# A minibinder against a Rhodobacterales phosphatase-like domain protein

The target is the beta-lactamase hydrolase-like protein phosphatase-like domain-containing protein from Rhodobacterales, or possibly one domain of it.

Target sequence: MDYTQITDSYAVSGQITPDDIADLKARGFTTIICNRPDEEVADEVRAEPVRRAAEAAGLKFAEIPFSHAAFSFDLVDLQAQAMKADDGKVFAYCATGNRCTILWGLVQAKDGTRDTDDIIATAARQGYDLNRIRPQLESLAGS

Starting binder: QTEEEERRREEYEILLLLLVVLYEDIRGGLAPPEAIEEFQERFRSKGFDVEAFRRYLEELKSQ

Predicted complex (target, then binder):
Amino acid sequence: MDYTQITDSYAVSGQITPDDIADLKARGFTTIICNRPDEEVADEVRAEPVRRAAEAAGLKFAEIPFSHAAFSFDLVDLQAQAMKADDGKVFAYCATGNRCTILWGLVQAKDGTRDTDDIIATAARQGYDLNRIRPQLESLAGS
Amino acid sequence: QTEEEERRREEYEILLLLLVVLYEDIRGGLAPPEAIEEFQERFRSKGFDVEAFRRYLEELKSQ
């Protein structure tokens, strides 16, 4: 399956299926994060079937839905917790990987692990434009 | 008062972030174009400047 490596430890993609989990495990991912609301997808690829496959394979699974309909800065804390569940690699998915990359950037800003320019450049090298959310990145970096 | 001002600023920043997500969803065929009108109403209903919304949206489209 195809995905985008944002950093050595964090990758993003569009929608996955339960059948993709074996490949993700073989690639060394230990945590799967679903950033896609169930309302956007067919039943077969809702969070629960994907969670069952992930957990059966021994991977951690977190469901942290994010859409244009609702956002709260609590989602940043939840994403950060899931990203730090262990020392392994994290795979996050949504519709295109864009929301997953936004949350990654907000986590970096809030934790102070990367400055704003580095966050934007890192995402841009992989095709994700976070310059549009620079004010939000800067706001969290100041918190 | 300061907490209220900070809360309002955070609401504004959140709405702009959501507009970025919505715009990308529309471009990708994941949301209908009429969702922009609904989002503009959210912006107005929270008391924010609709002209600022339109300018920001035009900047997104010019990309």

All structures and binding changes here are computed predictions, not measurements.

## 1. Leu16→Phe + Asp25→Gln

In binder helix 1, Leu16 grazes target Gln136, while Asp25 forms a salt bridge with target Arg99, close to the like-charged Glu40. The mutant ranks far worse than the starting design, which remains the current lead. No reliable binding mode emerges. Neutralizing Arg99's partner is a plausible cause, though the bulkier phenylalanine may contribute.

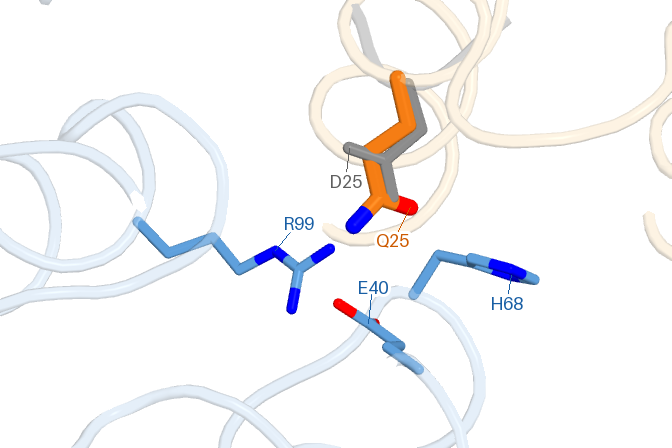
Asp25→Gln overlaid on the earlier pose, with the old side chain gray, the new one orange, and target Glu40, His68 and Arg99 blue. Only one of the repeated predictions is pictured each time, with dashes for its possible hydrogen bonds; the discussion ignores those that don't recur across predictions.

## 2. Asp25→Thr + Ala31→Ser

Asp25, paired with target Arg99, now changes alongside the binder's loop residue Ala31, which brushes target His68. Predicted binding is greatly reduced, and the binder's placement becomes uncertain. Threonine, like glutamine, cannot form a salt bridge, suggesting that the charge matters, although neither mutant isolates it.

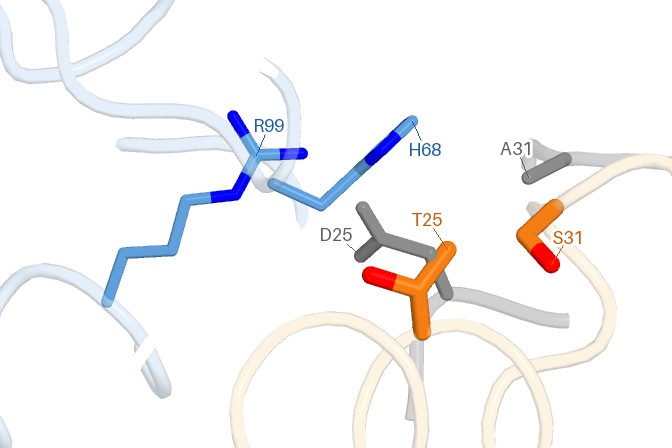
Asp25→Thr + Ala31→Ser overlaid on the earlier pose, with target His68 and Arg99.

## 3. Glu13→Asn + Arg42→Ala

Glu13 in helix 1 rests against target Gln136 and hydrogen-bonds to Ser139. Arg42 in helix 2 hydrogen-bonds to the target backbone at His68 and Ala69. Predicted binding is essentially unchanged, and the current lead stays. Asn13 retains only a backbone hydrogen bond with Gln136, and Ala42 makes no lasting contact, so the lost interactions appear dispensable.

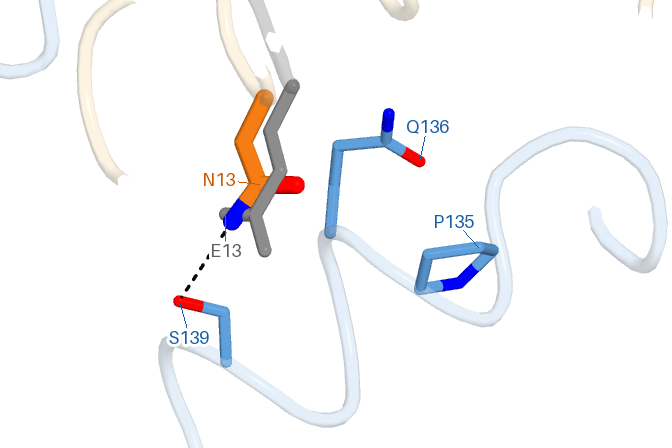
Glu13→Asn beside target Pro135, Gln136 and Ser139.

## 4. Glu13→Asn + Leu22→Ser

The same Glu13 mutation is paired with one at Leu22, a helix 1 residue lying against target His68. The predicted effect is negative. Asn13 still meets target Gln136 and binder Glu10 gains target Phe73, but Ser22 scarcely reaches His68. Since Asn13 was tolerated before, losing leucine's nonpolar cover for the ring is the likelier cause.

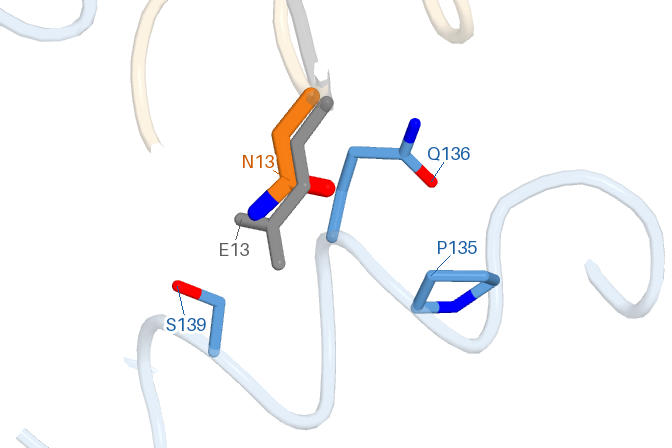
Glu13→Asn in this mutant, with target Pro135, Gln136 and Ser139.

## 5. Leu22→Ile + Gln63→Glu

Leu22 contacts target His68, and the binder's terminal Gln63 leans on and hydrogen-bonds to target Arg132. Predicted affinity decreases. Ile22 keeps its contact, while Glu63 forms a salt bridge with Arg132 but approaches target Asp129. Repulsion there, or a poorer fit of the β-branched isoleucine, may outweigh the new ion pair.

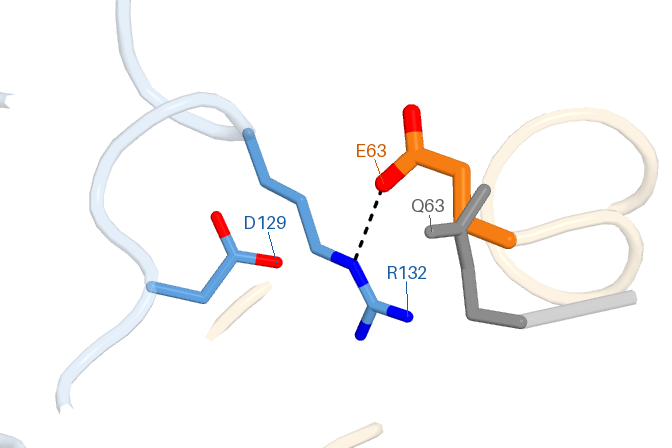
Gln63→Glu with target Asp129 and Arg132.

## 6. Leu17→Ile + Leu18→Arg

In helix 1, Leu17 sits against target Phe66, Phe71, Ile133 and Gln136, and Leu18 against target His68, Ala70 and Phe71. The mutant ranks better and becomes the current lead.

Ile17 trades Ile133 for target Phe73 and Leu106. Arg18 lies along target His68, Ala69 and Phe71 and hydrogen-bonds to the His68 backbone. Binder Glu10 and Glu13 also reach Phe73, though Glu13 loses its bond to target Ser139. The gain may reflect better hydrophobic seating, arginine's ability to both pack and donate a hydrogen bond, or the two together.

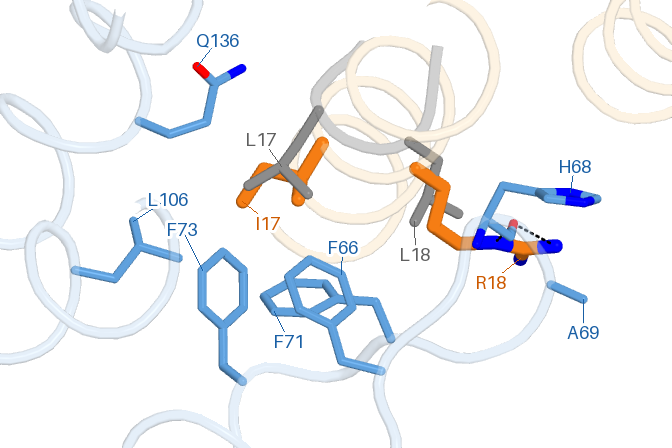
Leu17→Ile + Leu18→Arg among target Phe66, His68, Ala69, Phe71, Phe73, Leu106 and Gln136.

## 7. Glu13→Lys + Glu24→Arg

Glu13 now touches target Phe73 and Gln136, and Glu24, further along helix 1, forms a salt bridge with target Arg132. The double charge reversal is predicted to weaken binding sharply, leaving no dependable model of the complex. Arg24 probably repels Arg132, although Lys13 may share the blame.

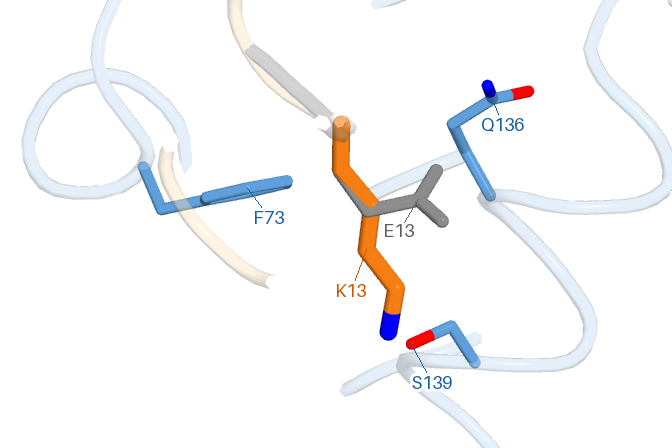
Glu13→Lys overlaid on the earlier pose, with target Phe73, Gln136 and Ser139.

## 8. Val21→Tyr + Ala31→Leu

Val21 in helix 1 nestles among target Phe66, Ser67, His68 and Arg99, while binder Ala31 just reaches His68. The predicted effect is strongly negative, and the binder finds no well-defined position. Tyrosine may be too large for valine's niche, and leucine could add crowding at the loop.

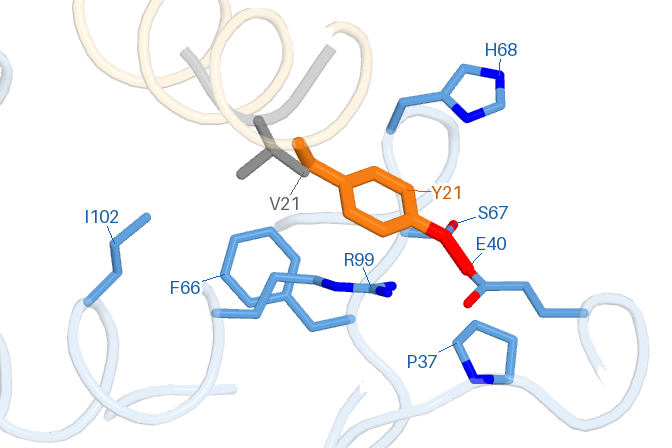
Val21→Tyr with target residues including Phe66, Ser67, His68 and Arg99.

## 9. Arg9→Glu + Glu24→Asp

Arg9 in helix 1 has no persistent contact in the current lead, whereas Glu24 pairs with target Arg132. Predicted binding is improved, and both mutations are carried forward. Asp24 preserves the salt bridge and Glu9 stays free, so the contacts offer no clear explanation. The shorter acid might hold Arg132 at a smaller cost in flexibility.

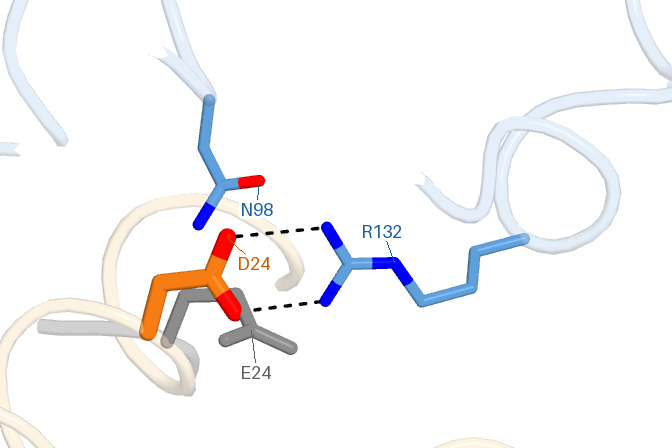
Glu24→Asp with target Asn98 and Arg132.

## 10. Tyr23→Arg + Gln63→Asn

Tyr23 in helix 1 skims target Arg132, and the terminal Gln63 lightly touches target Asp129 and Arg132. This mutant ranks worse. Neither new side chain engages the target steadily. Positive charge near Arg132, or loss of the aromatic ring, may be responsible.

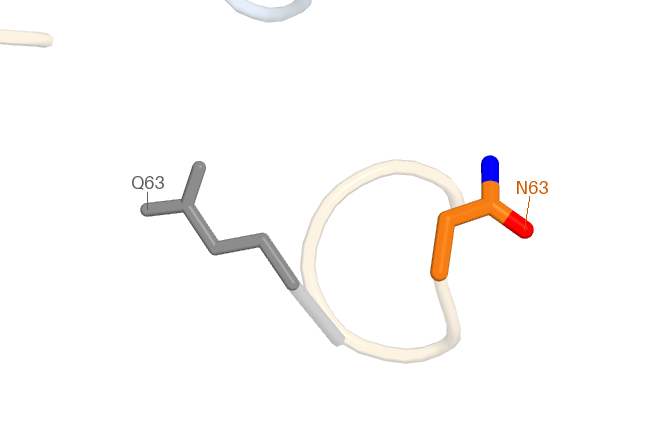
Gln63→Asn, with the old binder overlaid on the new pose and no target residue near enough to draw.

## 11. Ile17→Trp + Arg18→Leu

Ile17 contacts target Phe66, Phe71, Phe73, Leu106 and Gln136, and Arg18 hydrogen-bonds to the backbone of target His68. Predicted affinity decreases steeply, with no trustworthy binding mode. Leu18 gives up that bond but was accommodated in the starting design, which points toward tryptophan overfilling the hydrophobic site.

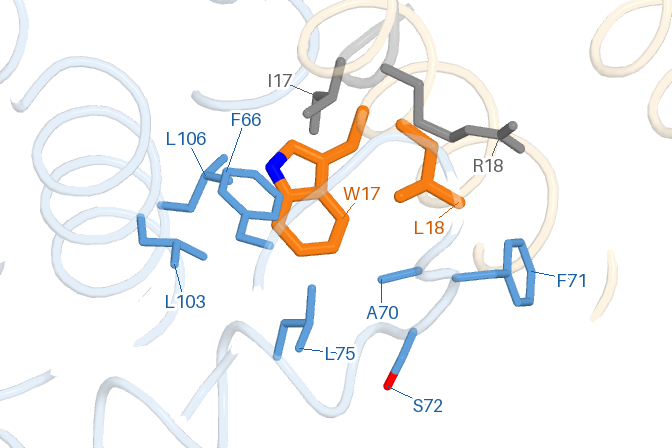
Ile17→Trp + Arg18→Leu with target residues including Phe66, Ala70, Phe71 and Leu106.

## 12. Glu13→Leu + Tyr23→Phe

Glu13 contacts target Phe73 and hydrogen-bonds to Gln136, while Tyr23 lies at the fringe of target Arg132. The mutant ranks about level with the current lead and is not kept. Leu13 spans target Phe73, Pro135 and Gln136, but binder Ile17 loses Phe73, so the changes may cancel. Phe23 has no stable contact, and the tyrosine hydroxyl seems unnecessary.

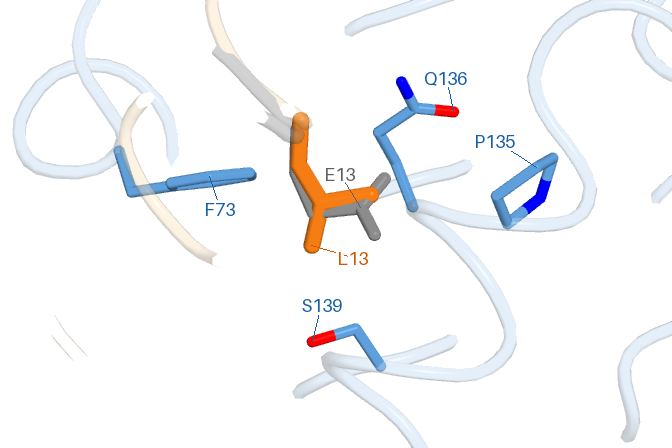
Glu13→Leu with target Phe73, Pro135, Gln136 and Ser139.

## 13. Glu13→Trp + Leu60→Glu

Glu13, beside target Phe73 and Gln136, changes together with Leu60, which rests on target Arg132 from helix 3. Predicted binding is reduced. Trp13 finds the same partners as Leu13, while Glu60 only brushes target Asn131 and forms no salt bridge with Arg132. Either lost leucine packing or tryptophan's bulk could explain the decline.

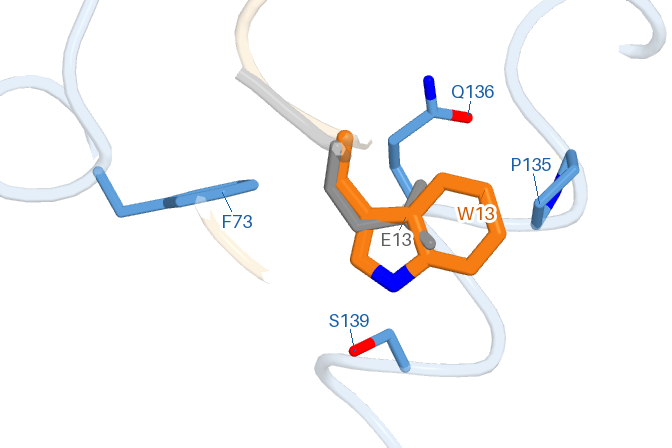
Glu13→Trp with target Phe73, Pro135, Gln136 and Ser139.

## 14. Ile14→Phe + Leu22→Ala

In helix 1, Ile14 lies against target Phe71 and Phe73, and Leu22 against target His68. The pair is predicted to weaken binding severely. Both replacements keep their partners, though binder Ile17 loses target Phe73 and binder Val20 gains target Ile133. These modest shifts hardly explain so large a drop; Phe14 may crowd the aromatic patch while Ala22 covers His68 poorly.

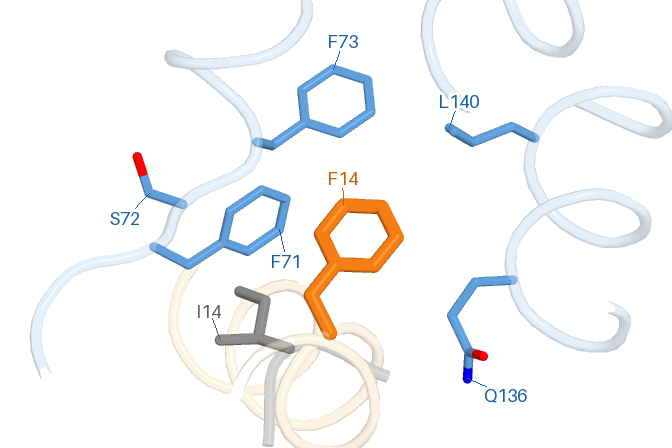
Ile14→Phe with target Phe71, Ser72, Phe73, Gln136 and Leu140.

## 15. Glu13→Met + Arg55→Glu

Glu13 meets target Phe73 and Gln136, whereas Arg55 in helix 3 has no steady partner on the target. Predicted affinity increases, making this mutant the current lead.

Met13 covers target Phe73, Pro135 and Gln136, with a backbone hydrogen bond to the last, while binder Tyr56 and Leu60 release target Arg132. Flexible methionine may fit this surface well. However, leucine and tryptophan reached the same residues without a gain, so the charge reversal at position 55 may also matter.

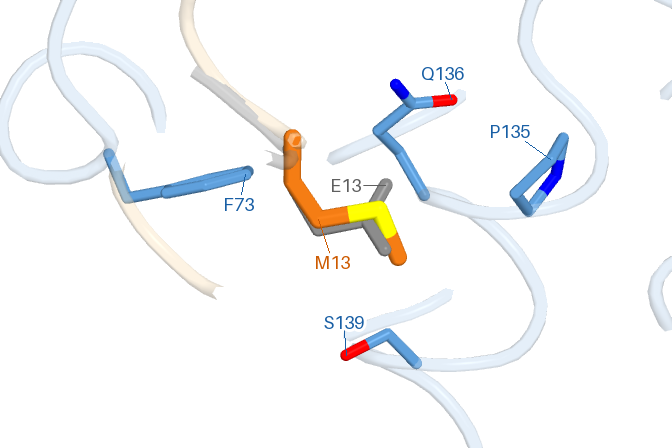
Glu13→Met with target Phe73, Pro135, Gln136 and Ser139.

## 16. Tyr23→Ser + Ser62→Ala

Tyr23 grazes target Arg132, and Ser62 in helix 3 makes no regular contact. The predicted effect is negative. Neither replacement engages the target, although binder Tyr56, Leu60 and Gln63 regain Arg132. Contacts do not explain the result, but the earlier tolerance of Phe23 hints that a ring here supports the binder's own structure.

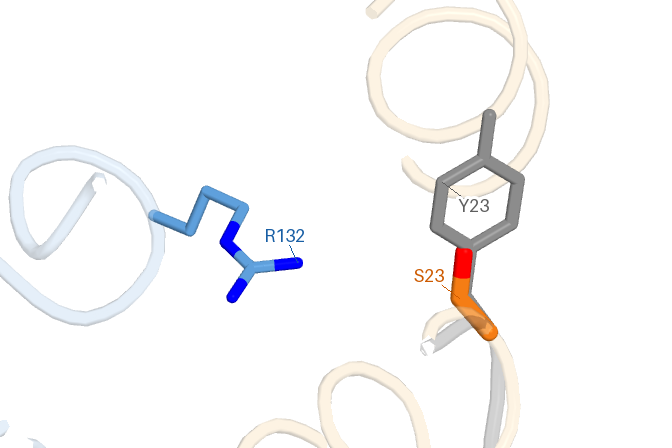
Tyr23→Ser with target Arg132.

## 17. Glu11→Ala + Leu16→Met

In helix 1, Glu11 has no consistent target contact and Leu16 only brushes target Gln136. The mutant ranks worse. The new residues are similarly peripheral, while binder Asp25 loses its packing against target His68. An indirect effect on charge or helix position is possible, but the cause is unclear.

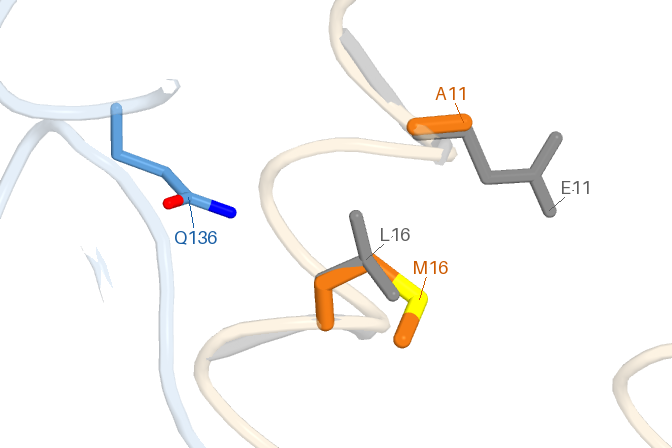
Glu11→Ala + Leu16→Met with target Gln136.

## 18. Leu22→Tyr + Ala31→Ser

Leu22 rests against target His68, which the binder's loop residue Ala31 touches faintly. Predicted binding is greatly reduced. Tyr22 still meets His68 and Ser31 hydrogen-bonds to target Arg132, but binder Asp25 loses His68. The serine's new partner suggests a shifted loop, and tyrosine may fit less well than leucine.

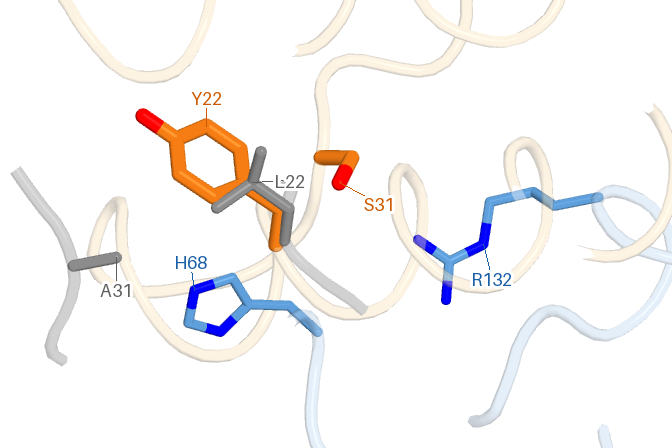
Leu22→Tyr + Ala31→Ser with target His68 and Arg132.

## What the predictions favor

The best design is mutant 15, which carries Arg9→Glu + Glu13→Met + Leu17→Ile + Leu18→Arg + Glu24→Asp + Arg55→Glu. It ranks far better than the start, and its interface is confidently predicted.

Final binder: QTEEEERREEEYMILLIRLVVLYDDIRGGLAPPEAIEEFQERFRSKGFDVEAFREYLEELKSQ

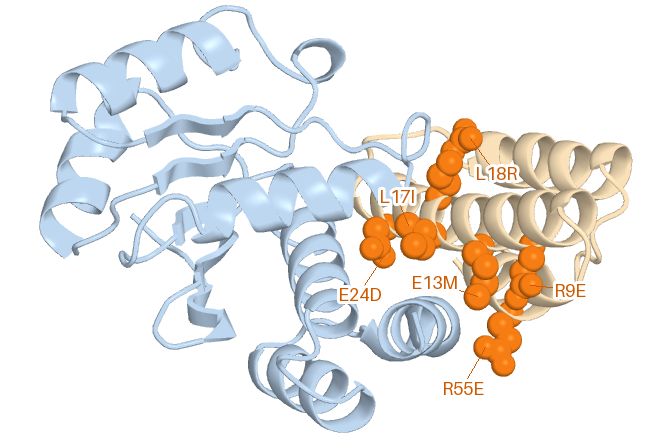
The final complex, with the target pale blue, the binder pale orange and side chains that differ from the start as orange spheres.

Because mutations come in pairs, preferences at single positions are inferences. The predictions favor an interface carried by binder helix 1. Its medium-sized nonpolar residues Met13, Ile14 and Ile17, flanked by Glu10, cover the target patch around Phe66, Phe71, Phe73 and Gln136. At the target's His68 loop, the favored binder residues are Arg18 for a backbone hydrogen bond, compact Val21, and Leu22, whose every replacement comes in a mutant that ranks worse. Binder Asp24 and Asp25 supply acids for target Arg132 and Arg99 respectively, with binder Val20 also resting on Arg132.

In the binder, the predictions argue against large aromatics at 14, 17, 21 and 22, loss of negative charge at 24 or 25, and removal of the ring at 23. Position 13 is more forgiving, and contacts from helices 2 and 3 appear secondary.